The target was the HicB-like antitoxin of toxin-antitoxin system domain-containing protein.

Target sequence: MAKYTIILEPNDPQEGYTIRVPALPGCVTYGRTKKEALARAKEAIEGFIEGLEKAGEPVPEEITPVEMDTVTV

Starting antibody Fv, numbered sequentially along each chain: VH: EVQLLESGGGLVQPGGSLRLSCAASGFTSKPSALTWVRQAPGKGLEWVSSIDTLSDRTYYADSVKGRFTISRDNSKNTLYLQMNSLRAEDTAVYYCAKGGGGGGMWIGMDLWGRGTLVTVSS VL: DIQMTQSPSSLSASVGDRVTITCRASQSVYAALNWYQQKPGKAPKLLIYAAARLQSGVPSRFSGSGSGTDFTLTISSLQPEDFATYYCQQYDSPLLTFGQGTKLEIK

Folding the sequences together gives this model.
């Protein structure tokens, strides 16, 4: 069972969140709440992977979890 | 085989109303986003409205917000666009389209209808 | 709104030429970028999704590249049936936007 890091970015107040998947560039979906965003991300990732498999392309995997940090400049 | 067919276009006076329909057939998997895109004569493509088929959340271009309402009837597999307070600049061919991929992913509109013409003229 | 600007607005090329069309976004759309082909009197056809992924049934002479704000559609060897108008479209926001289009004419 593969895991994928997702990034939730607020669009604007009316949009909720844009959900991106760093390991799957172009895999994007939307959710009004964080709970909805997790469910939508799962569906989007599964669909994106299915498309890669049907095209005979390799499916990127995250072997190690992505980390988030900040740097003051 | 999945197909989309628009209907309901025609000639209408400014300030009038029309309801466009998009009949969907052959869908065997989870629905994706459904979208209306229009094209004025000799012009480019303009996104009008989308509906997320899982949550029924709706989205509108600023140019139509408050005048147009997207909706769907799951029992009939039909997408609608209610257009009120029509203006000359709403004259266009209106396409319905669906997003590609499964599970609510909005990555591309991989199926389009033939379009239906709406003409707003006095 | 995320504005999408295509370049050039039109071009002419000969069969066999390599053709490139560019699309610039007003802010990063990451890889959430599609390309469509539209022939006169027809509905648009999806060519490329996720910036670089070829849609099923699309000839391999079409390819897409780019990320962030700058994107390119390339036709590696132009064919007579490629006469059309091409549109980019972002989906990083659910408020979708198209480029203004690029008309490709065959000499």
């Amino acid at each position: 069972m593969a895991k994928y890091t997702i990034i939730l970015e607020p669009n604007d107040p009316q949009e909720g969140y844009t959900i991106r998947v760093p390991a799957l560039p172009g895999c994007v979906t939307y959710g009004r709440t964080k709970k909805e965003a997790l469910a939508r991300a799962k569906e989007a990732i599964e669909g994106f992977i299915e498309g890669l498999e049907k095209a005979g392309e390799p499916v990127p995997e995250e072997i190690t979890p992505v980390e988030m940090d900040t740097v003051t400049v | 085989e999945v197909q989309l067919l628009e209907s309901g276009g025609g000639l209408v006076q400014p300030g009038g109303s029309l309801r466009l329909s998009c009949a969907a057939s052959g869908f065997t998997s989870k629905p994706s986003a459904l979208t209306w895109v229009r094209q004025a004569p000799g012009k480019g493509l303009e996104w009008v409205s989308s509906i997320d088929t899982l949550s029924d959340r709706t989205y509108y271009a600023d140019s139509v917000k408050g005048r147009f309402t997207i909706s769907r009837d799951n029992s009939k597999n039909t997408l609608y666009l209610q257009m009120n307070s029509l203006r000359a600049e709403d004259t266009a061919v209106y396409y319905c389209a669906k997003g590609g991929g499964g599970g609510g992913m909005w990555i591309g509109m991989d199926l389009w209808g033939r379009g239906t013409l709406v003409t707003v003229s006095s | 709104d995320i504005q999408m600007t295509q370049s050039p607005s039109s071009l002419s090329a000969s069969v066999g030429d390599r053709v490139t069309i560019t699309c610039r976004a007003s802010q990063s759309v990451y890889a959430a970028l599609n390309w469509y082909q539209q022939k006169p009197g027809k509905a648009p056809k999806l060519l490329i999704y996720a910036a670089a992924r070829l849609q099923s049934g699309v000839p391999s002479r079409f390819s897409g590249s780019g990320s962030g704000t700058d994107f390119t559609l390339t036709i590696s060897s132009l064919q007579p049936e490629d006469f059309a108008t091409y549109y980019c479209q972002q989906y990083d926001s659910p408020l979708l936007t198209f480029g203004q289009g690029t008309k490709l004419e065959i000499k």

All structures and binding outcomes described here were predicted by computer, and none was measured.

The first step, heavy W106E in CDR-H3, was predicted to bind better than the starting design and became the incumbent. Heavy Trp106 had rested against target Tyr30, whereas the glutamate found no steady partner. The gains appeared elsewhere in the loop: heavy Gly103 formed a main-chain hydrogen bond with the backbone of target Val28, and heavy Met105 packed against target Glu50. Removing the bulky ring may have let the loop settle differently.

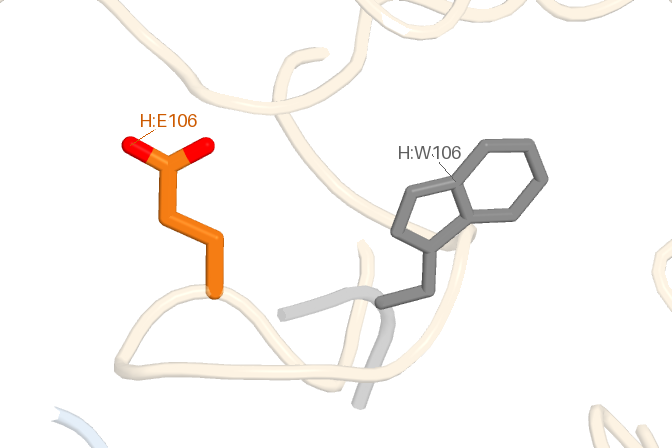
Heavy W106E, with the old binder laid onto the new pose, the old side chain gray and the new one orange; target residues, blue in close-ups, are too distant to appear. Throughout, dashed lines are the polar contacts of just the one model drawn; the description keeps to bonds found in a majority of the models.

Step two combined heavy S55D with light A31G and S93Q, and was predicted to bind worse. Heavy Ser55 had hydrogen-bonded to target Glu36; the aspartate made a salt bridge with target Arg40 but put a negative charge beside that glutamate. Light Gly31 lost the alanine's packing on target Pro25, and light Gln93 only brushed target Asn11, Thr18, Arg20 and Tyr30. This step alone could not divide the blame among the three swaps.

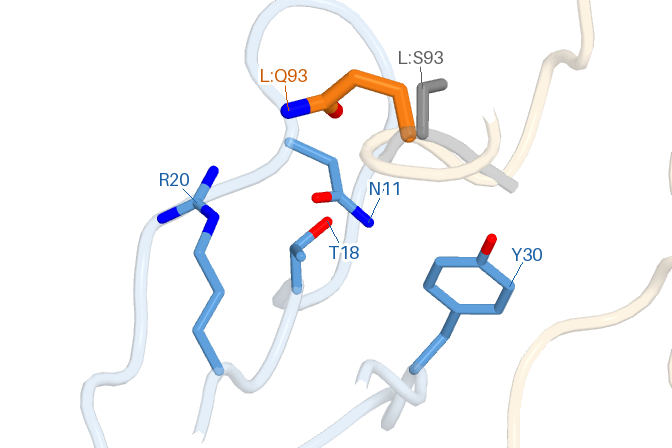
Light S93Q with target Asn11, Thr18, Arg20 and Tyr30.

Heavy M109F, in CDR-H3, was predicted to be severely damaging. Neither side chain held a steady contact with the target, yet both contacts gained in the first step, through heavy Gly103 and Met105, disappeared. The effect was probably indirect, with a rigid aromatic ring disturbing a loop shape that the flexible methionine had supported.

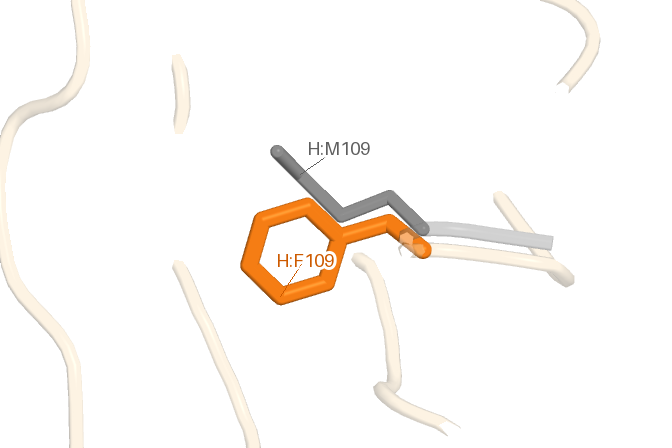
Heavy M109F, with no target residue near enough to be drawn.

Made alone, light A31G was predicted to bind worse. This CDR-L1 alanine had packed against Pro25 in a target loop, while glycine merely grazed target Gly26. Glycine removes a methyl group and loosens the backbone, and either change could have cost this small nonpolar contact. The swap may therefore have contributed to the loss in step two.

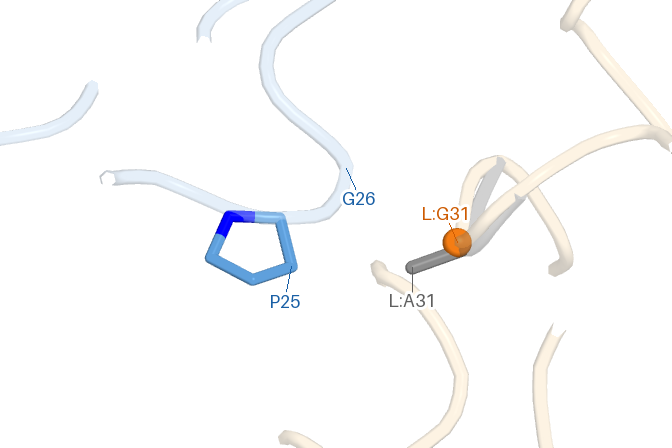
Light A31G beside target Pro25 and Gly26.

Step five joined heavy L54W to light A31G and A52N, a combination predicted to be damaging. In CDR-H2, the tryptophan kept the leucine's contact with target Arg40 and added target Glu36. Light position 52 had no steady partner before or after. Light Gly31 again weakened the contact with target Pro25, and heavy Met105 came off target Glu50. Since the glycine was unfavorable by itself, the result said little about the tryptophan.

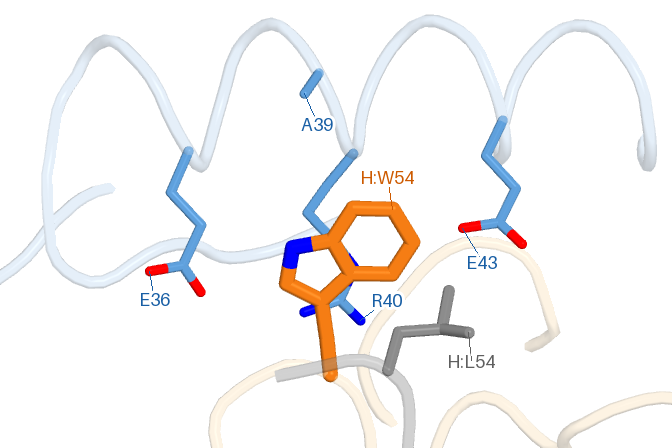
Heavy L54W with target Glu36, Ala39, Arg40 and Glu43.

With heavy M105P, heavy M109F and light A31G together, the antibody was predicted to bind far worse. It could not be placed reliably on the target, so its contacts could not be read. In the incumbent, heavy Met105 had lain against target Gly47 and Glu50. Proline would shorten that reach and constrain the loop, but its effect could not be separated from those of two swaps already unfavorable alone.

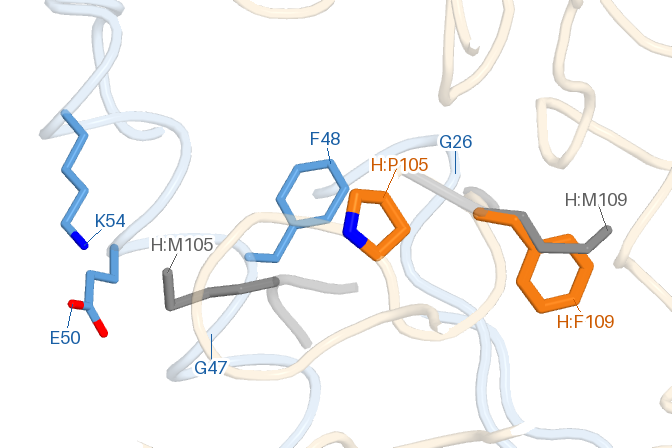
Heavy M105P and M109F, laid onto the earlier design's pose, with target Gly26, Gly47, Phe48, Glu50 and Lys54.

Step seven made three heavy-chain swaps, A33L, L54W and R57Y; the variant was predicted to bind better and became the incumbent. Where heavy Leu54 had packed only on target Arg40, tryptophan spread across Glu36, Ala39 and Arg40 of the target helix. Heavy Tyr57 kept the arginine's packing on target Arg32 but lost its hydrogen bond to the backbone of target Glu15. Heavy Leu33, in CDR-H1, just reached target Tyr30.

The pose also shifted, bringing heavy Pro31 onto target Glu43, while heavy Gly103 lost its bond to target Val28 and heavy Met105 left target Gly47 and Glu50. Aromatic rings can lie along the carbon stems of charged side chains, and the tyrosine also removed a positive charge near target Arg32. Both effects may have helped, but the gain belonged to the three swaps as a set.

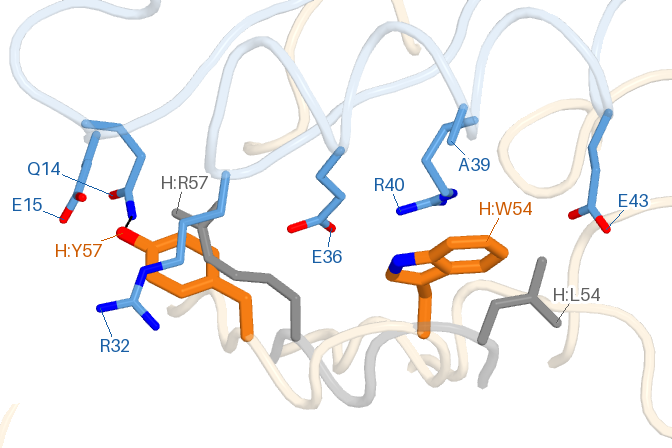
Heavy R57Y and L54W with target Gln14, Glu15, Arg32, Glu36, Ala39, Arg40 and Glu43.

Next came heavy G102Q with light R53V and S93L, together predicted to be damaging. Light Arg53, in CDR-L2, had packed against target Phe48 and Leu52 and formed a salt bridge with target Glu57; the short, neutral valine kept only Leu52. Heavy Gln102 lost the glycine's faint contacts with the target helix, and light Leu93 made only glancing ones. Losing the arginine was the likeliest cause, although that swap was not tested alone.

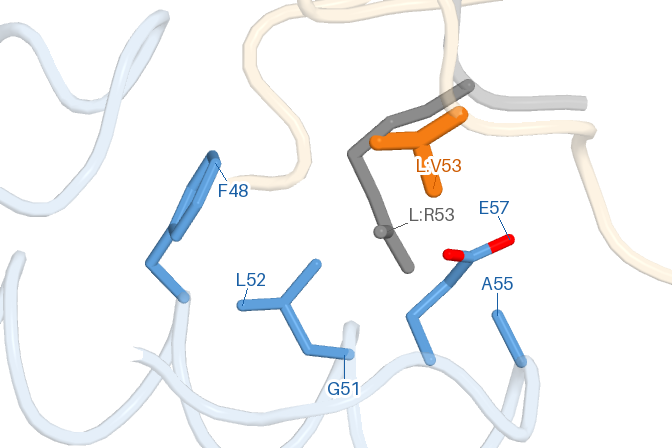
Light R53V with target Phe48, Gly51, Leu52, Ala55 and Glu57.

Light S93Q by itself was predicted to be tolerated, with binding about unchanged, and the incumbent stayed. This CDR-L3 serine had lightly touched target Tyr30, and the glutamine hydrogen-bonded to that residue through its backbone. Such a bond does not use the side chain, which may explain why a longer one brought no clear benefit.

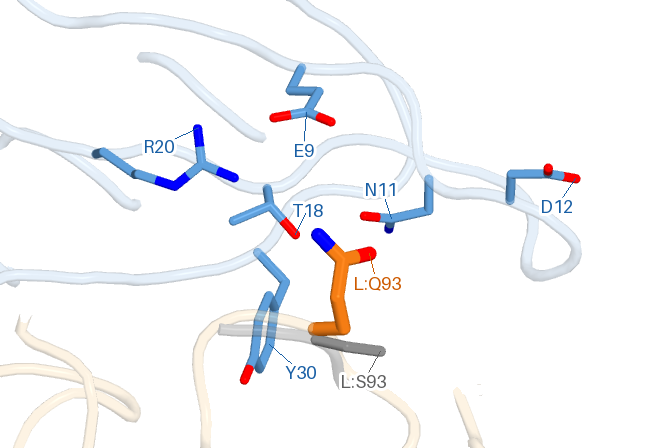
Light S93Q among target Glu9, Asn11, Asp12, Thr18, Arg20 and Tyr30.

In step ten, light A31V was predicted to bind worse. Valine packed on target Pro25 as alanine had. Elsewhere, heavy Lys30 gained a salt bridge with target Glu50, and heavy Asp52 was no longer close to the like charge of target Glu36, so the contacts did not explain the loss. With glycine also unfavorable, the site appeared to prefer a side chain of alanine's size.

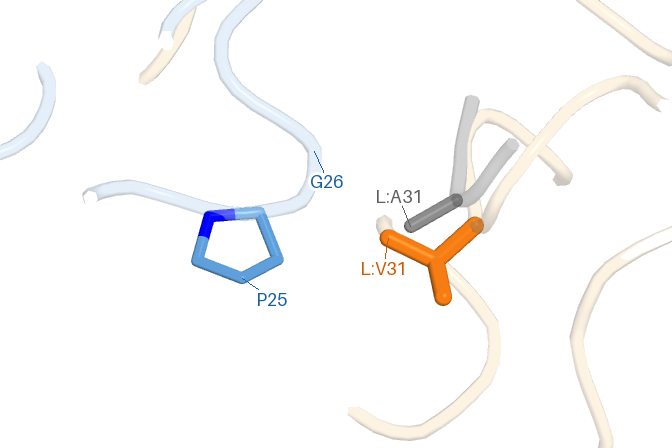
Light A31V beside target Pro25 and Gly26.

Heavy S55D, now on its own, was predicted to be advantageous and was carried into the incumbent. The serine had only skimmed target Glu36; the aspartate sat near that like charge but formed a salt bridge with target Arg32. Its CDR-H2 neighbors joined in: heavy Asp52 also paired with Arg32 and left the vicinity of Glu36, heavy Tyr59 hydrogen-bonded to Arg32, and heavy Tyr57 packed on target Glu15.

An arginine can engage several oxygen atoms at once, and this network plausibly outweighed the repulsion. In step two the same aspartate had paired with target Arg40, in a different background and alongside the unfavorable light Gly31. A losing combination thus did not rule out each of its members.

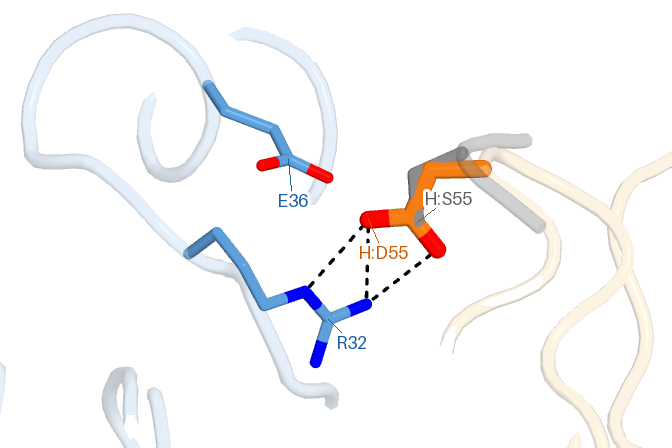
Heavy S55D with target Arg32 and Glu36.

The variant with heavy I107P was predicted to bind about as well as the incumbent and was not kept. Proline gave up the isoleucine's slight touch on target Val28. Neighboring heavy Glu106, which by now had a hydrogen bond to target Thr29 and a salt bridge with target Arg40, lost both. Either those bonds were worth little, or a stiffer CDR-H3 made up for them.

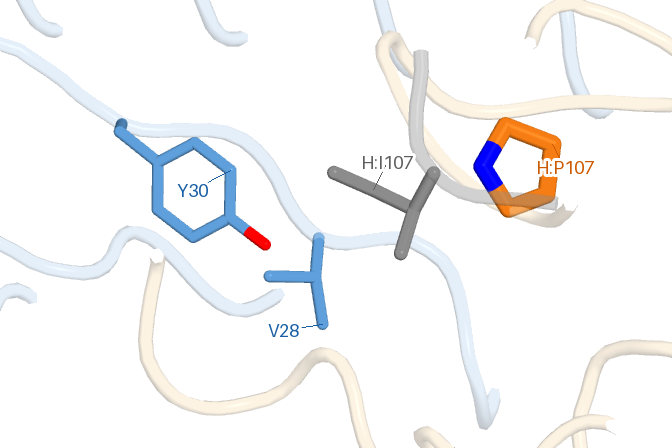
Heavy I107P with target Val28 and Tyr30.

Step thirteen, light Y30R in CDR-L1, was predicted to be damaging. The tyrosine had packed against target Arg20. Arginine kept that packing and added a salt bridge with target Glu9, but placed two positive charges side by side. Light Asp92 lost its backbone hydrogen bond to target Thr18, and heavy Glu106 its bridge to target Arg40. The repulsion and these losses apparently outweighed both the new bridge and fresh contacts from heavy Leu33, Trp54 and Tyr57.

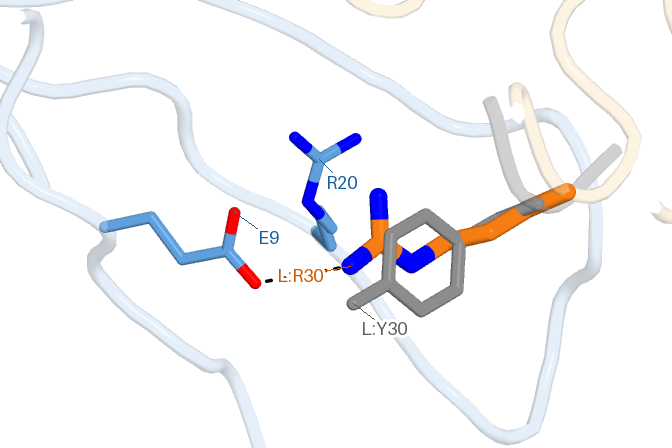
Light Y30R with target Glu9 and Arg20.

Heavy W54L restored the starting residue and was predicted to bind worse. Tryptophan had covered target Ala39, Arg40 and Glu43, whereas leucine reached target Glu36 and Arg40. This reversal isolated one swap from step seven and supported the idea that a broad ring suited this face of the helix.

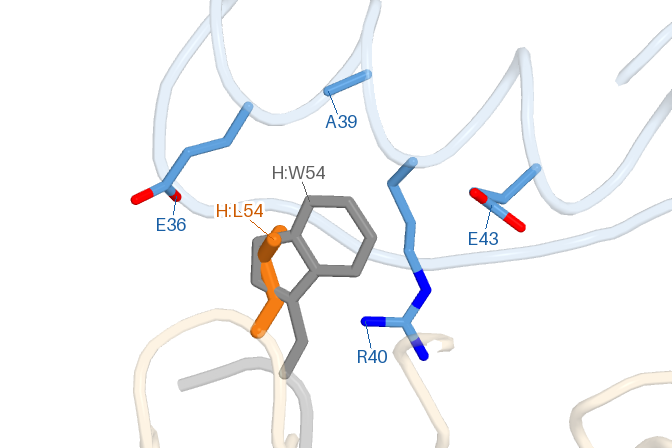
Heavy W54L against target Glu36, Ala39, Arg40 and Glu43.

Light L95Q, in CDR-L3, was predicted to be tolerated without improving on the incumbent. Leucine and glutamine each made only marginal contact with target Gln14. The position seemed to lie at the rim of the interface, where polarity mattered little.

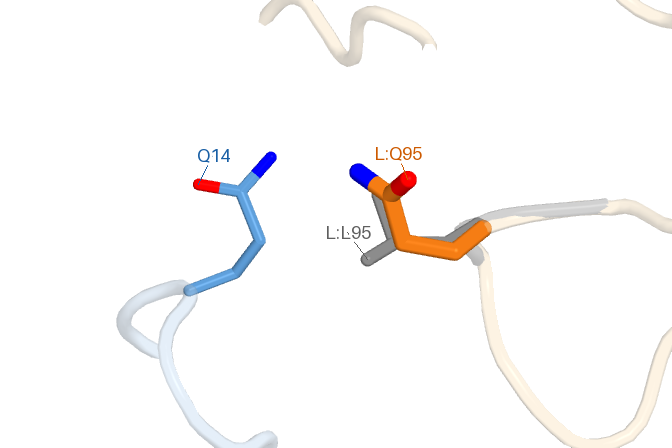
Light L95Q near target Gln14.

Predicted binding was about the same after light D92Q, and the incumbent was retained. The aspartate's salt bridge with target Arg20 gave way to a hydrogen bond from glutamine to target Glu9, while the backbone bond to target Thr18 survived. Light Tyr30 gained hydrogen bonds to target Glu9 and Arg20, and heavy Glu106 lost its bridge to target Arg40. One polar arrangement appeared to substitute for another.

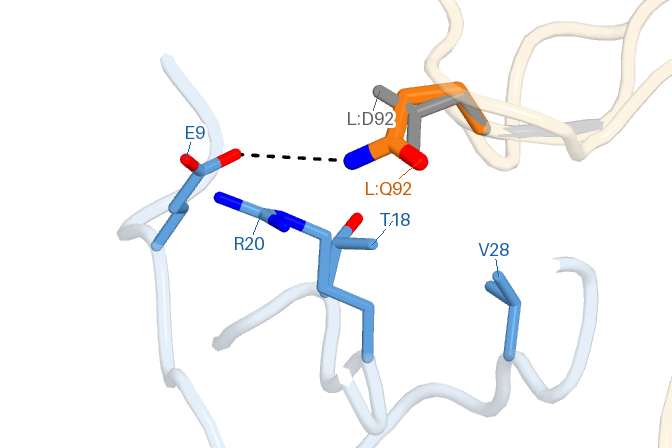
Light D92Q with target Glu9, Thr18, Arg20 and Val28.

Heavy K30R, in CDR-H1, was predicted to be neutral and was not adopted. Lysine had scarcely reached target Glu43; arginine formed a salt bridge with it, but heavy Pro31 lost its packing there. In CDR-H3, the hydrogen bond to target Thr29 passed from heavy Glu106 to the backbone of heavy Gly104, and Glu106 made a backbone-to-backbone bond with target Val28. The gains and losses seemed to cancel.

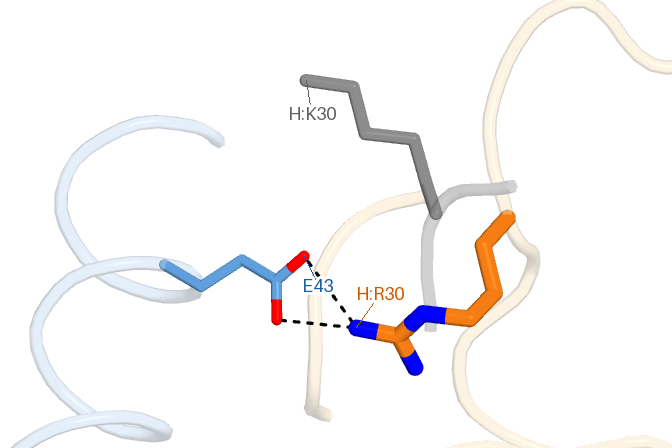
Heavy K30R beside target Glu43.

With heavy Y57E, the antibody was predicted to bind far worse. The tyrosine had packed against target Glu15 and Arg32, and glutamate replaced this with a salt bridge to Arg32. Heavy Asp52 and Tyr59 both lost their bonds to that arginine, and light Pro94 left target Asn11, though light Ser93 gained a backbone hydrogen bond to target Tyr30. Another acid near heavy Asp52 and Asp55 probably competed for an arginine that was already well paired, while removing the ring that lay against it.

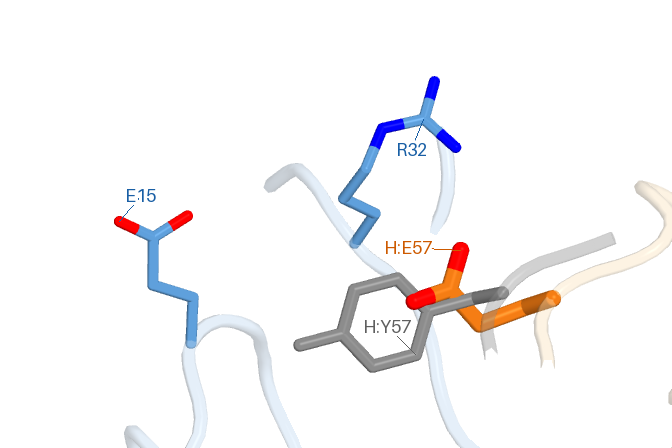
Heavy Y57E with target Glu15 and Arg32.

The best design overall was the incumbent from step eleven, carrying heavy A33L, L54W, S55D, R57Y and W106E with an unchanged light chain. It was predicted to bind far better than the start, and its interface was modelled with confidence.

Final sequence: VH: EVQLLESGGGLVQPGGSLRLSCAASGFTSKPSLLTWVRQAPGKGLEWVSSIDTWDDYTYYADSVKGRFTISRDNSKNTLYLQMNSLRAEDTAVYYCAKGGGGGGMEIGMDLWGRGTLVTVSS VL: DIQMTQSPSSLSASVGDRVTITCRASQSVYAALNWYQQKPGKAPKLLIYAAARLQSGVPSRFSGSGSGTDFTLTISSLQPEDFATYYCQQYDSPLLTFGQGTKLEIK

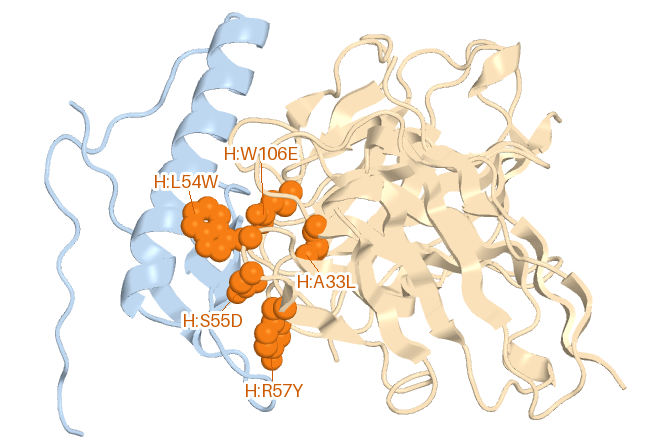
The whole final complex, with the target pale blue, the binder pale orange and the side chains that differ from the start as orange spheres.

Against this target, the predictions favored a CDR-H2 that mixed acids with aromatic rings. Heavy Asp52 paired with target Arg32 and Arg40, heavy Asp55 and Tyr59 also bonded to Arg32, heavy Tyr57 packed against it, and heavy Trp54 covered the helix around Arg40. In CDR-H3, they preferred glutamate to tryptophan at heavy 106 and methionine to phenylalanine at heavy 109, with heavy Met105 resting on target Phe48.

On the light chain, they favored a neutral ring at position 30 against target Arg20, alanine at 31 against target Pro25, and probably a long, positive side chain at 53 to span target Phe48, Leu52 and Glu57. Light Ala50, Tyr91 and Pro94 also carried contacts but were never varied, while light 92, 93 and 95 each accepted glutamine. The changes to avoid were shrinking or enlarging light Ala31, putting a positive charge at light 30, giving up the ring at heavy 54 or adding one at heavy 109, and trading heavy Tyr57 for an acid, even one that made a salt bridge of its own.